# Shaping a minibinder against a cupin barrel protein

The starting design is a helical minibinder of 63 residues that has no reliably predicted place to sit on its target, a Cupin 2 conserved barrel domain-containing protein from Actinomycetes.

Target sequence: MPSASRSTTPVGIDLDIVEGRYAELGDYTVAFETFKTDLDVTPYFHGLPGDVCSCKHLGYVTAGQITFRWPDHEETYVEGDAYVAGPGHSPLIAAGTSTVEFTRTADLQPVMEVIGRNIDAMAEARS

Starting binder sequence: SSALFDSLSPAQQDYVEEYHRQKNALYREVRRYAKENGLSKKEYKKLEKRALFALRIAFFSFM

Computed backbone of the complex, before any changes:
């Protein structure tokens, strides 16, 4: 049976805002992420073309806290909490927060390709 | 498109520009690794695709 540990999963990305470690577990992508700064990411993607991401993230907070905001309420999860993050929320993440999230790879890959191509096109238009 | 980029707030624009800086650095690193380790074209493209996917997860997985 496939499994992964945070300590042995190679770093996939290491930025000033986040370190992420990623593995494939059968049909799923697991993401072990540690957020280095307070992060409010919703404004960054407002108005991007395409459907709102249809991915469902199954997550668990291993340290710190994450707040998911909807137009009429919000929920804050802390260390020890498991959560389901459907599309349409706006996360607000405190510095020092770490999580593990599972997403079906087949659902995630085409969404990331569409978003990536749209963002890449922004850079080419400016060059 | 430039219209979409211009519609973003300054903070959103900075995030997109950081993504592009990291993407360009990633391509350079993957190319260097592939040359140093003698990867075939097929192996190189597979590594590049996996690395780009990981970068996009880090920047956009929370959508």

All structures and outcomes here come from computational prediction rather than measurement, so real binding may differ. Each trial alters the best design so far, called the parent, and is compared with it.

## The third helix and the chain ends

What does A58R do? Ala58 lies in the binder's third helix and, without a dependable pose, has no contacts to assign.

Predicted binding is improved, and the variant becomes the parent. The binder now takes a defined position, with Arg58 against target Gly12 and Tyr22 and a backbone hydrogen bond to Tyr22. Arginine's long side chain probably reaches surface that alanine cannot.

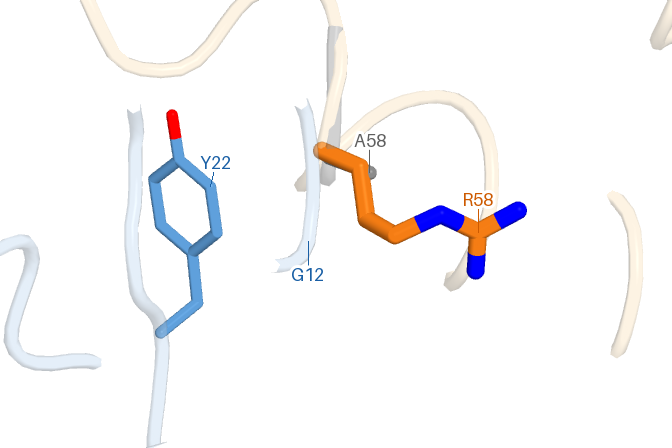
A58R is shown by target Gly12 and Tyr22, with the old side chain gray, the new one orange and target residues blue. The close-ups each come from a single predicted structure, whose polar contacts are dashed; only those that persist from model to model count as bonds in the text.

How does L4G/I57V/F62G fare? Leu4, in the binder's first helix, touches target Met122, and Ile57, in the third, meets target Tyr22, Leu108 and Met112. Phe62, in the binder's terminal loop, contacts target Ile17, Val18, Phe35, Leu39 and Val41, with a backbone hydrogen bond to Glu33.

Predicted binding is sharply reduced, and no dependable pose remains. Removing so much nonpolar surface with nothing added in return is the likely cause, though no single change can be blamed.

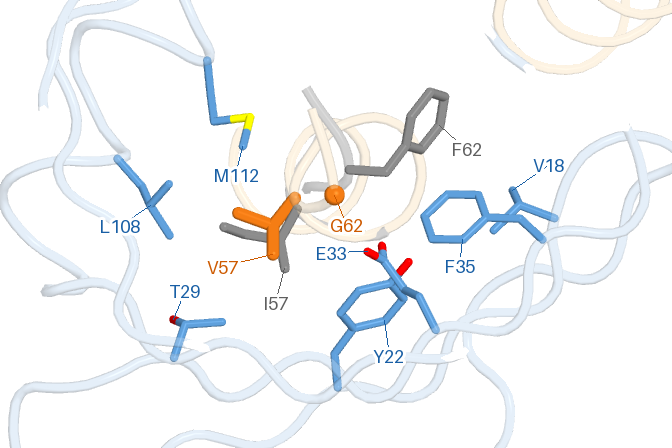
F62G and I57V are shown with target Val18, Tyr22, Glu33, Phe35, Leu108 and Met112.

What follows from D6P/F53I/R58Q? Binder Asp6, in the first helix, has no consistent partner. In the third helix, Phe53 lies against target Thr105, Leu108, Gln109 and Met112, and Arg58 against target Gly12 and Tyr22.

The result is greatly reduced predicted binding and an uncertain placement. Proline may disturb the first helix, while the other changes shorten interface side chains, but these effects cannot be separated.

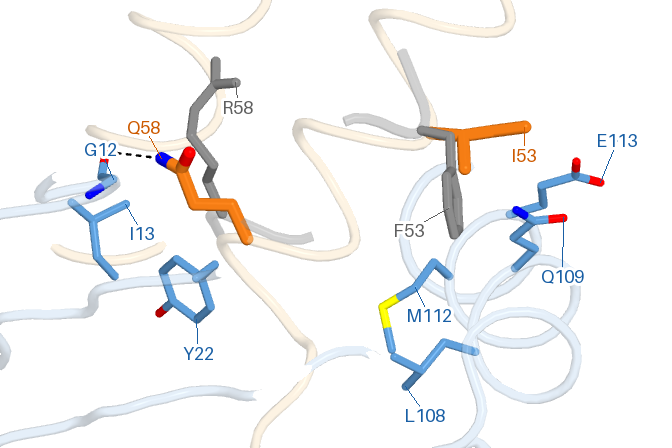
R58Q and F53I appear among target Gly12, Tyr22, Leu108, Gln109 and Met112.

## Around target Leu39, Tyr44 and Met122

What is the effect of Q12E? Gln12, early in the binder's second helix, rests against target Leu39.

This change improves predicted binding and is carried forward. Glu12 still touches Leu39, while binder Ala11, Tyr15 and Val16 gain contacts with target Asp16, Ile119 and Ala123, respectively. Binder Phe53 loses target Met112. Glutamate adds a charge with little difference in shape, and the benefit may come from a better seated second helix.

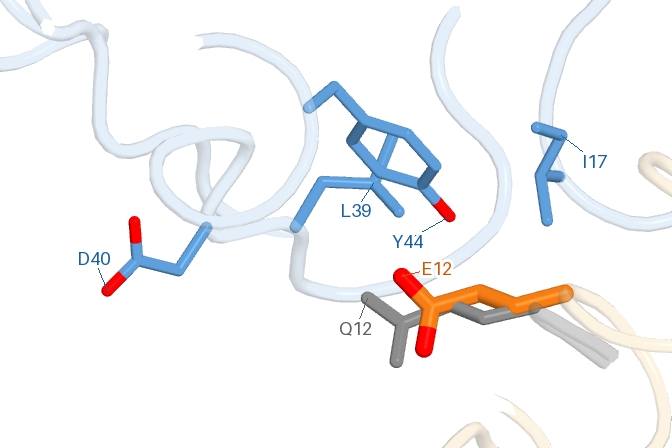
Q12E is shown near target Ile17, Leu39, Asp40 and Tyr44.

And L4E, which puts a charge in the first helix? In this parent, binder Leu4 touches target Pro43 and Met122.

Predicted binding is essentially unchanged, so leucine stays. Glu4 only grazes Met122, and binder Ile57 picks up target Thr29. The leucine's packing appears to contribute little.

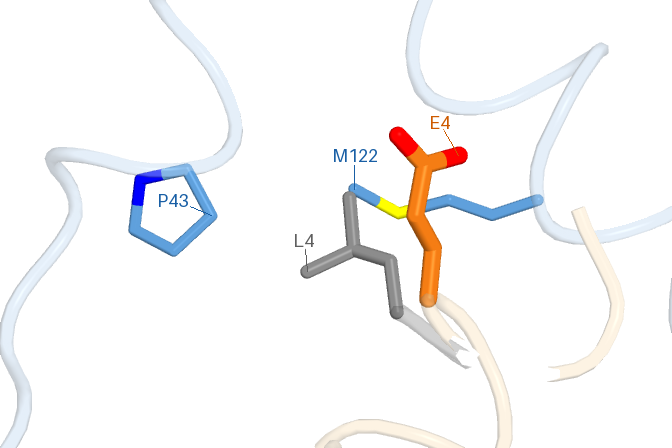
L4E is shown beside target Pro43 and Met122.

What happens with F62G/M63F at the binder's tip? Phe62 contacts target Ile17, Val18, Glu33, Phe35, Leu39 and Val41, and has a backbone hydrogen bond to Glu33. Binder Met63 sits among target Val41, Tyr44, Phe45 and Ile115.

Predicted binding is improved, and both changes enter the parent. Gly62 merely brushes target Ala31, Glu33 and Glu101, while Phe63 keeps methionine's partners and adds a backbone hydrogen bond to target His57. Binder Ala11 and Glu12 now reach target Ile17, and Phe53 regains target Met112, although binder Tyr15 loses target Ile13, Tyr44 and Ile119. A flexible glycine may let the terminal ring settle into its hydrophobic pocket, but the credit belongs to the pair.

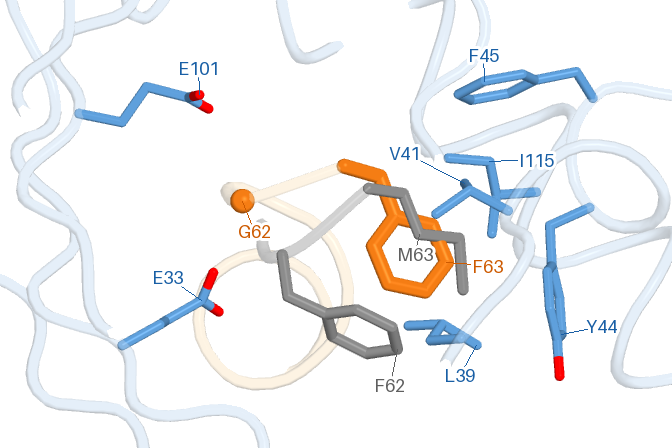
M63F and F62G appear with target Glu33, Val41, Tyr44, Phe45 and Ile115.

## Around target Met112

How does the design respond to R56I/F60M? Arg56, in the binder's third helix, leans on target Met112. Phe60, in the loop beyond, covers target Met112, Ile115, Gly116 and Ile119.

Predicted binding is strongly reduced, leaving no trustworthy pose. Methionine may be a poor substitute for a flat ring against this target helix, and isoleucine, branched near the backbone, may fit badly at position 56. Either or both could be responsible.

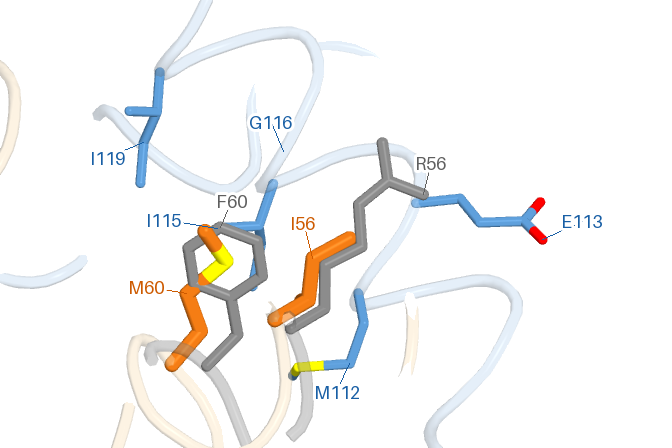
F60M and R56I are shown along target Met112, Ile115, Gly116 and Ile119.

What about R56Q alone, replacing that same arginine on target Met112?

This leaves predicted binding about the same, and the parent stands. Gln56 still touches Met112, though binder Glu12 loses target Ile17. The positive charge seems dispensable, perhaps because glutamine's methylene groups supply similar packing.

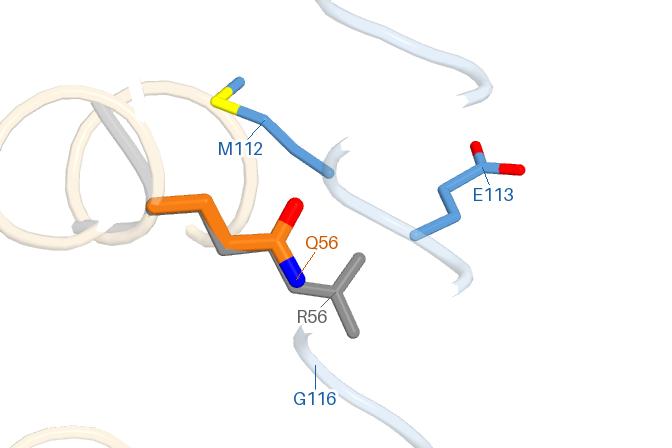
R56Q is shown with target Met112, Glu113 and Gly116.

What comes of I57V, which removes one carbon? Binder Ile57 touches target Tyr22, Thr29 and Met112.

Predicted binding is effectively unchanged, and isoleucine is retained. Val57 keeps Tyr22 and Met112 but falls short of Thr29. Binder Tyr15 gains target Ile119 as Glu12 loses target Ile17, so gains and losses may balance in this parent.

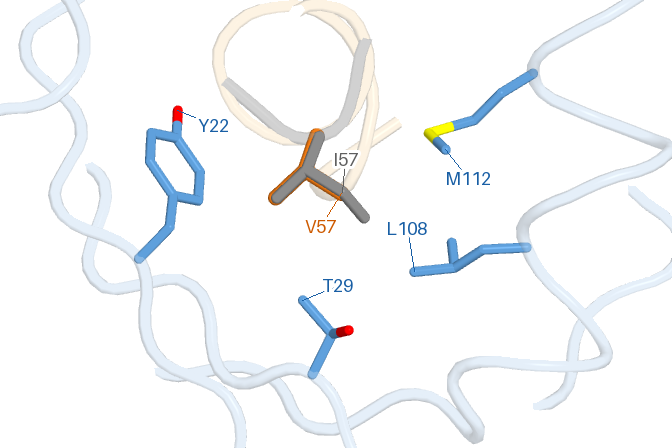
I57V appears among target Tyr22, Thr29, Leu108 and Met112.

## The first and second helices

Where does D6T lead? Asp6, in the binder's first helix, makes no lasting contact with the target.

There is no appreciable shift in predicted binding, and the change is dropped. Thr6 also finds no steady partner, which probably explains the result. Binder Glu12 again loses target Ile17 without evident cost.

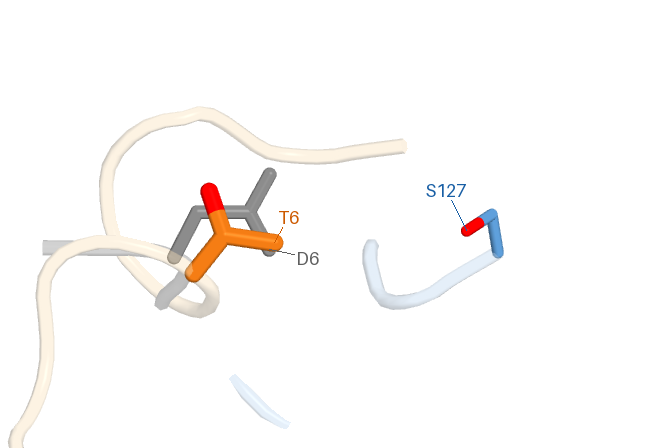
D6T is shown with target Ser127.

What does Y15L do in the second helix? Binder Tyr15 lies against target Leu15 and Ile17.

Predicted binding stays about level, so the parent keeps tyrosine. The new leucine holds both contacts, suggesting that this nonpolar patch does not require a ring. Binder His20 gains target Ile119 and Asp120, hydrogen bonding to the backbone of Ile119. Meanwhile, binder Val16 loses target Met122 and Ala123, and binder Ile57 loses target Tyr22.

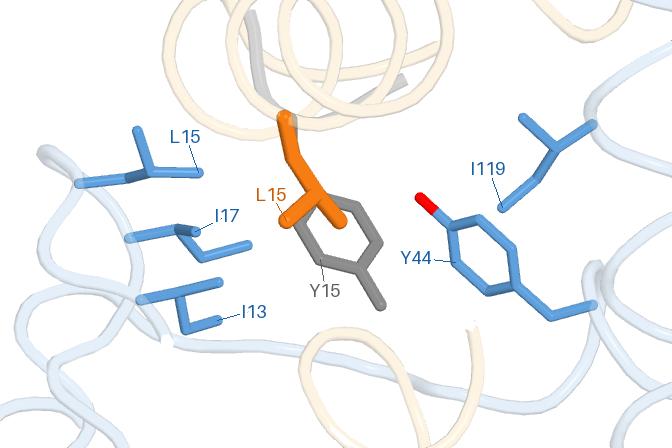
Y15L is shown near target Ile13, Leu15, Ile17 and Ile119.

## Against the barrel strands

What is the result of S61G? Ser61, in the binder's terminal loop, touches target Leu108.

Predicted binding is improved, making this the new parent. Gly61 lightly meets target Tyr22, Ala31, Leu108 and Met112. Binder Arg58 gives up its packing and hydrogen bond with target Tyr22, and Glu12 loses target Ile17. The contacts do not explain the gain, though glycine may allow an easier turn beside the strands.

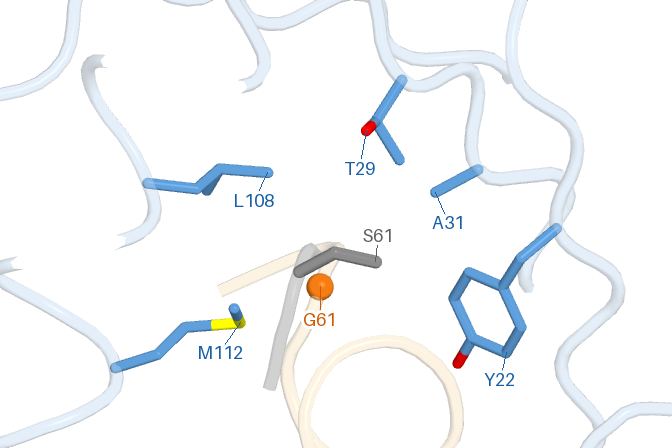
S61G appears with target Tyr22, Ala31, Leu108 and Met112.

How does I57V fare in this parent? Binder Ile57 still touches target Tyr22, Thr29 and Met112.

This time predicted binding is reduced, and isoleucine stays. As before, Val57 misses Thr29 and binder Tyr15 gains target Ile119, but now binder Ser2 also loses target Ala125. With the Ser61 side chain gone, the binder may rely more on isoleucine's bulk. A change tolerated in one parent can be costly in the next.

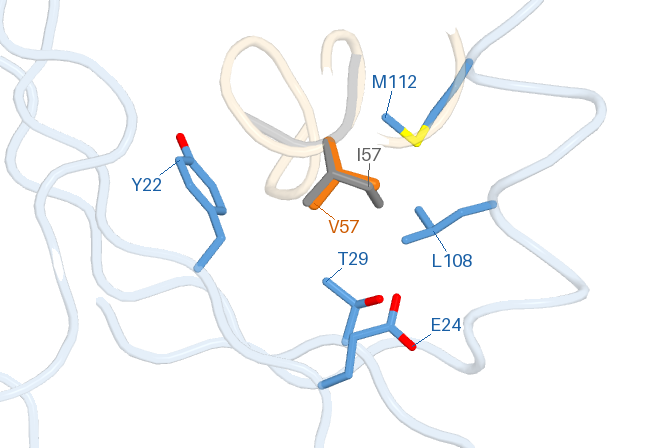
I57V is shown by target Tyr22, Glu24, Thr29 and Met112.

## The second helix and its flanking surfaces

What happens with Y15I, another aliphatic replacement for the binder tyrosine on target Leu15 and Ile17?

Predicted binding is severely reduced, and the binder can no longer be placed reliably. Since leucine is tolerated and has the same size, shape is the likely problem. Isoleucine branches at its beta carbon, which suits a helix less well and puts its bulk elsewhere.

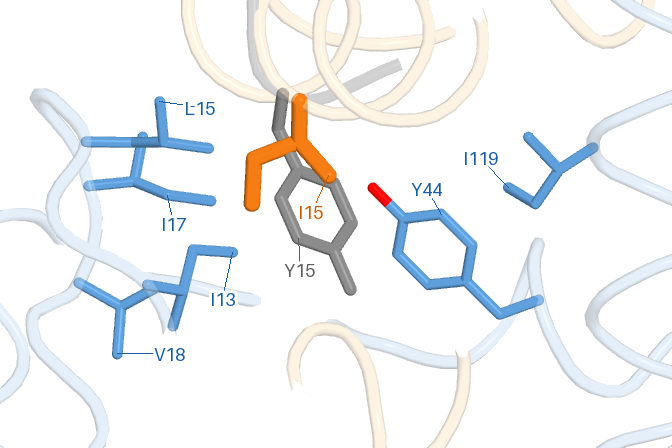
Y15I is shown among target Ile13, Leu15, Ile17, Val18 and Ile119.

And Y15F, which removes only the hydroxyl from that tyrosine on target Leu15 and Ile17?

Predicted binding is roughly unchanged, and the parent stands. Binder Phe15 keeps both partners and adds target Ile13 and Ile119. Binder Arg58 gains a hydrogen bond to the backbone of target Gly12, while binder Phe63 loses its bond to target His57 and its contact with Ile115. The hydroxyl appears unnecessary.

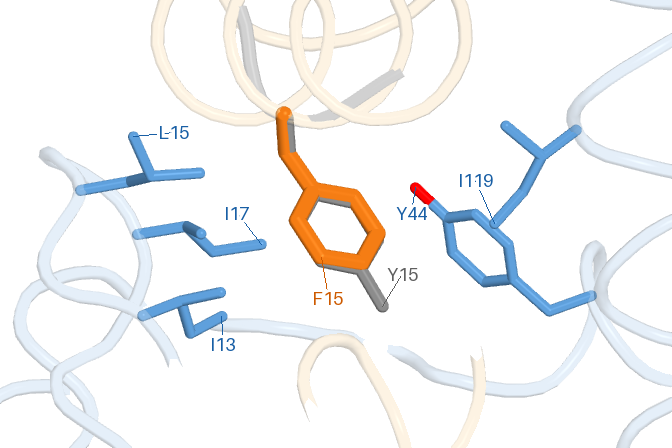
Y15F appears with target Ile13, Leu15, Ile17, Tyr44 and Ile119.

What does Y15F/E17L/K23H do along the second helix? Binder Tyr15 touches target Leu15 and Ile17, while binder Glu17 and Lys23 form salt bridges with target Arg126 and Asp120, respectively.

Together they improve predicted binding, and all three are carried forward. Phe15 adds target Ile119 to tyrosine's contacts, and Leu17 lies against target Ala123 and Arg126. Binder His23 and His20 both hydrogen bond to target Asp120. Packing and hydrogen bonds may serve here at least as well as salt bridges, which often contribute little when exposed to water. Because Y15F alone is neutral, the gain seems to need at least one of the other changes.

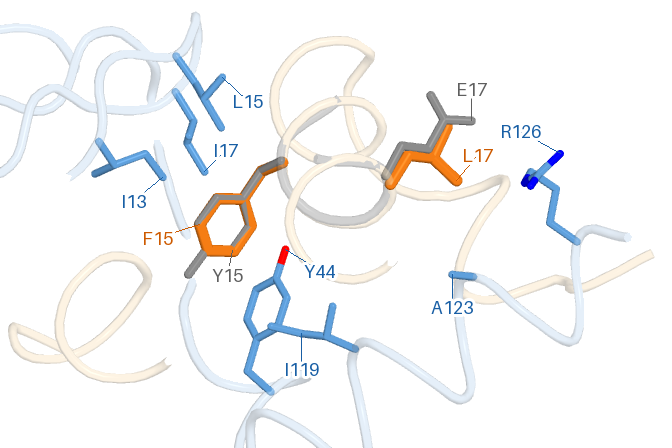
Y15F and E17L are shown with target Leu15, Ile17, Ile119, Ala123 and Arg126.

## Along the target's helices

What follows from F53H? Phe53, in the binder's third helix, rests on target Thr105, Gln109 and Met112.

Predicted binding holds about steady, and phenylalanine remains. His53 trades that packing for a hydrogen bond to target Glu24, and binder Arg56 gains target Glu113. The new interactions may offset those lost.

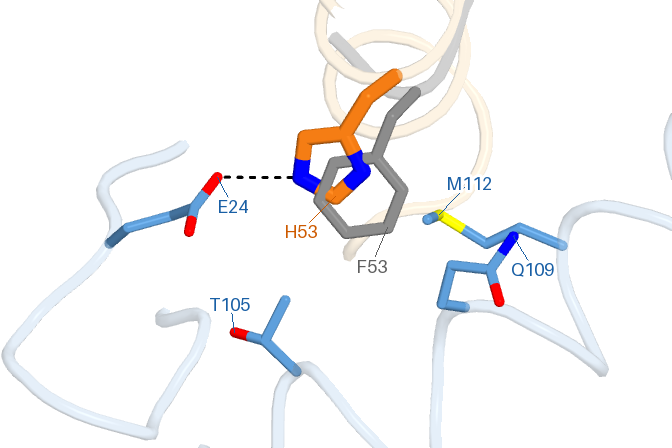
F53H is shown near target Glu24, Thr105, Gln109 and Met112.

How does E12F turn out? In this parent, binder Glu12 touches target Leu39 and hydrogen bonds to target Tyr44.

Predicted binding is reduced, so glutamate is kept. Phe12 contacts target Ile17, Leu39 and Tyr44, but its ring cannot make the hydrogen bond. The added packing apparently fails to replace that bond or the negative charge.

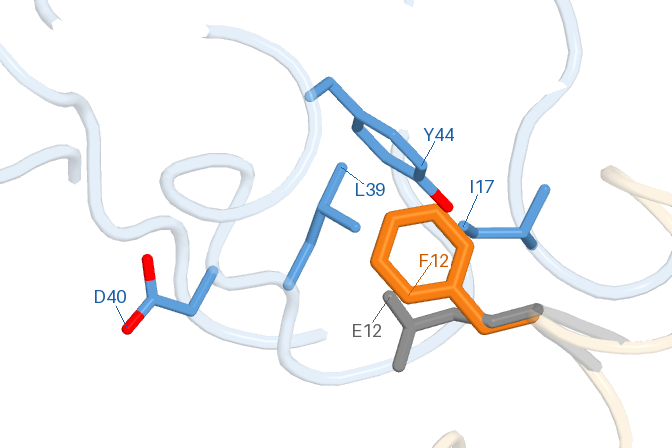
E12F appears beside target Ile17, Leu39, Asp40 and Tyr44.

What is the effect of L17Q? Leu17, in the binder's second helix, lies on target Ala123 and Arg126.

Predicted binding is nearly unchanged, and the parent is retained. Gln17 only skims Arg126, so leucine's packing is probably not the main source of the gain from Y15F/E17L/K23H.

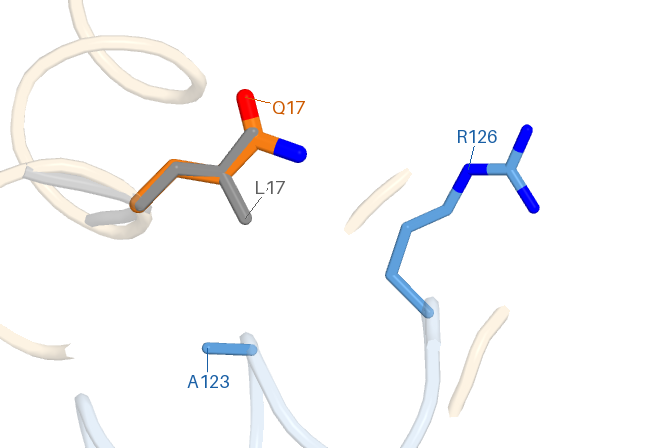
L17Q is shown with target Ala123 and Arg126.

## The whole interface

The best design carries Q12E/Y15F/E17L/K23H/A58R/S61G/F62G/M63F. Its predicted binding is greatly improved over the start, and its interface is modelled with confidence.

Final binder sequence: SSALFDSLSPAEQDFVLEYHRQHNALYREVRRYAKENGLSKKEYKKLEKRALFALRIRFFGGF

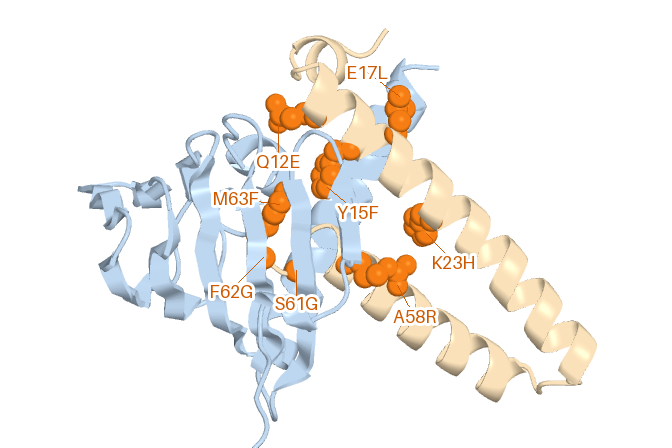
The final complex shows the target in pale blue and the binder in pale orange, with side chains that differ from the start as orange spheres.

The predictions favor a binder ending in glycines at 61 and 62, followed by Phe63 among target Leu39, Val41, Tyr44 and Ile115. Just before these, they favor Arg58 beside target Gly12 and the full bulk of Ile57 against target Tyr22, Thr29 and Met112. Binder Phe60 covers the target helix from Met112 to Ile119 and seems worth preserving, although it is never changed alone.

On the second helix, the predictions favor glutamate at 12, within hydrogen bonding reach of target Tyr44. Position 15 suits an aromatic ring or leucine against target Leu15 and Ile17. Histidines at 20 and 23 give target Asp120 polar partners, though their individual value is untested.

Binder positions 4, 6, 17, 53 and 56 each accept a polar substitution with little predicted effect. The changes to avoid, on these predictions, are isoleucine at 15, phenylalanine at 12, valine at 57 once Gly61 is present, and trimming several interface side chains at once without adding packing in return.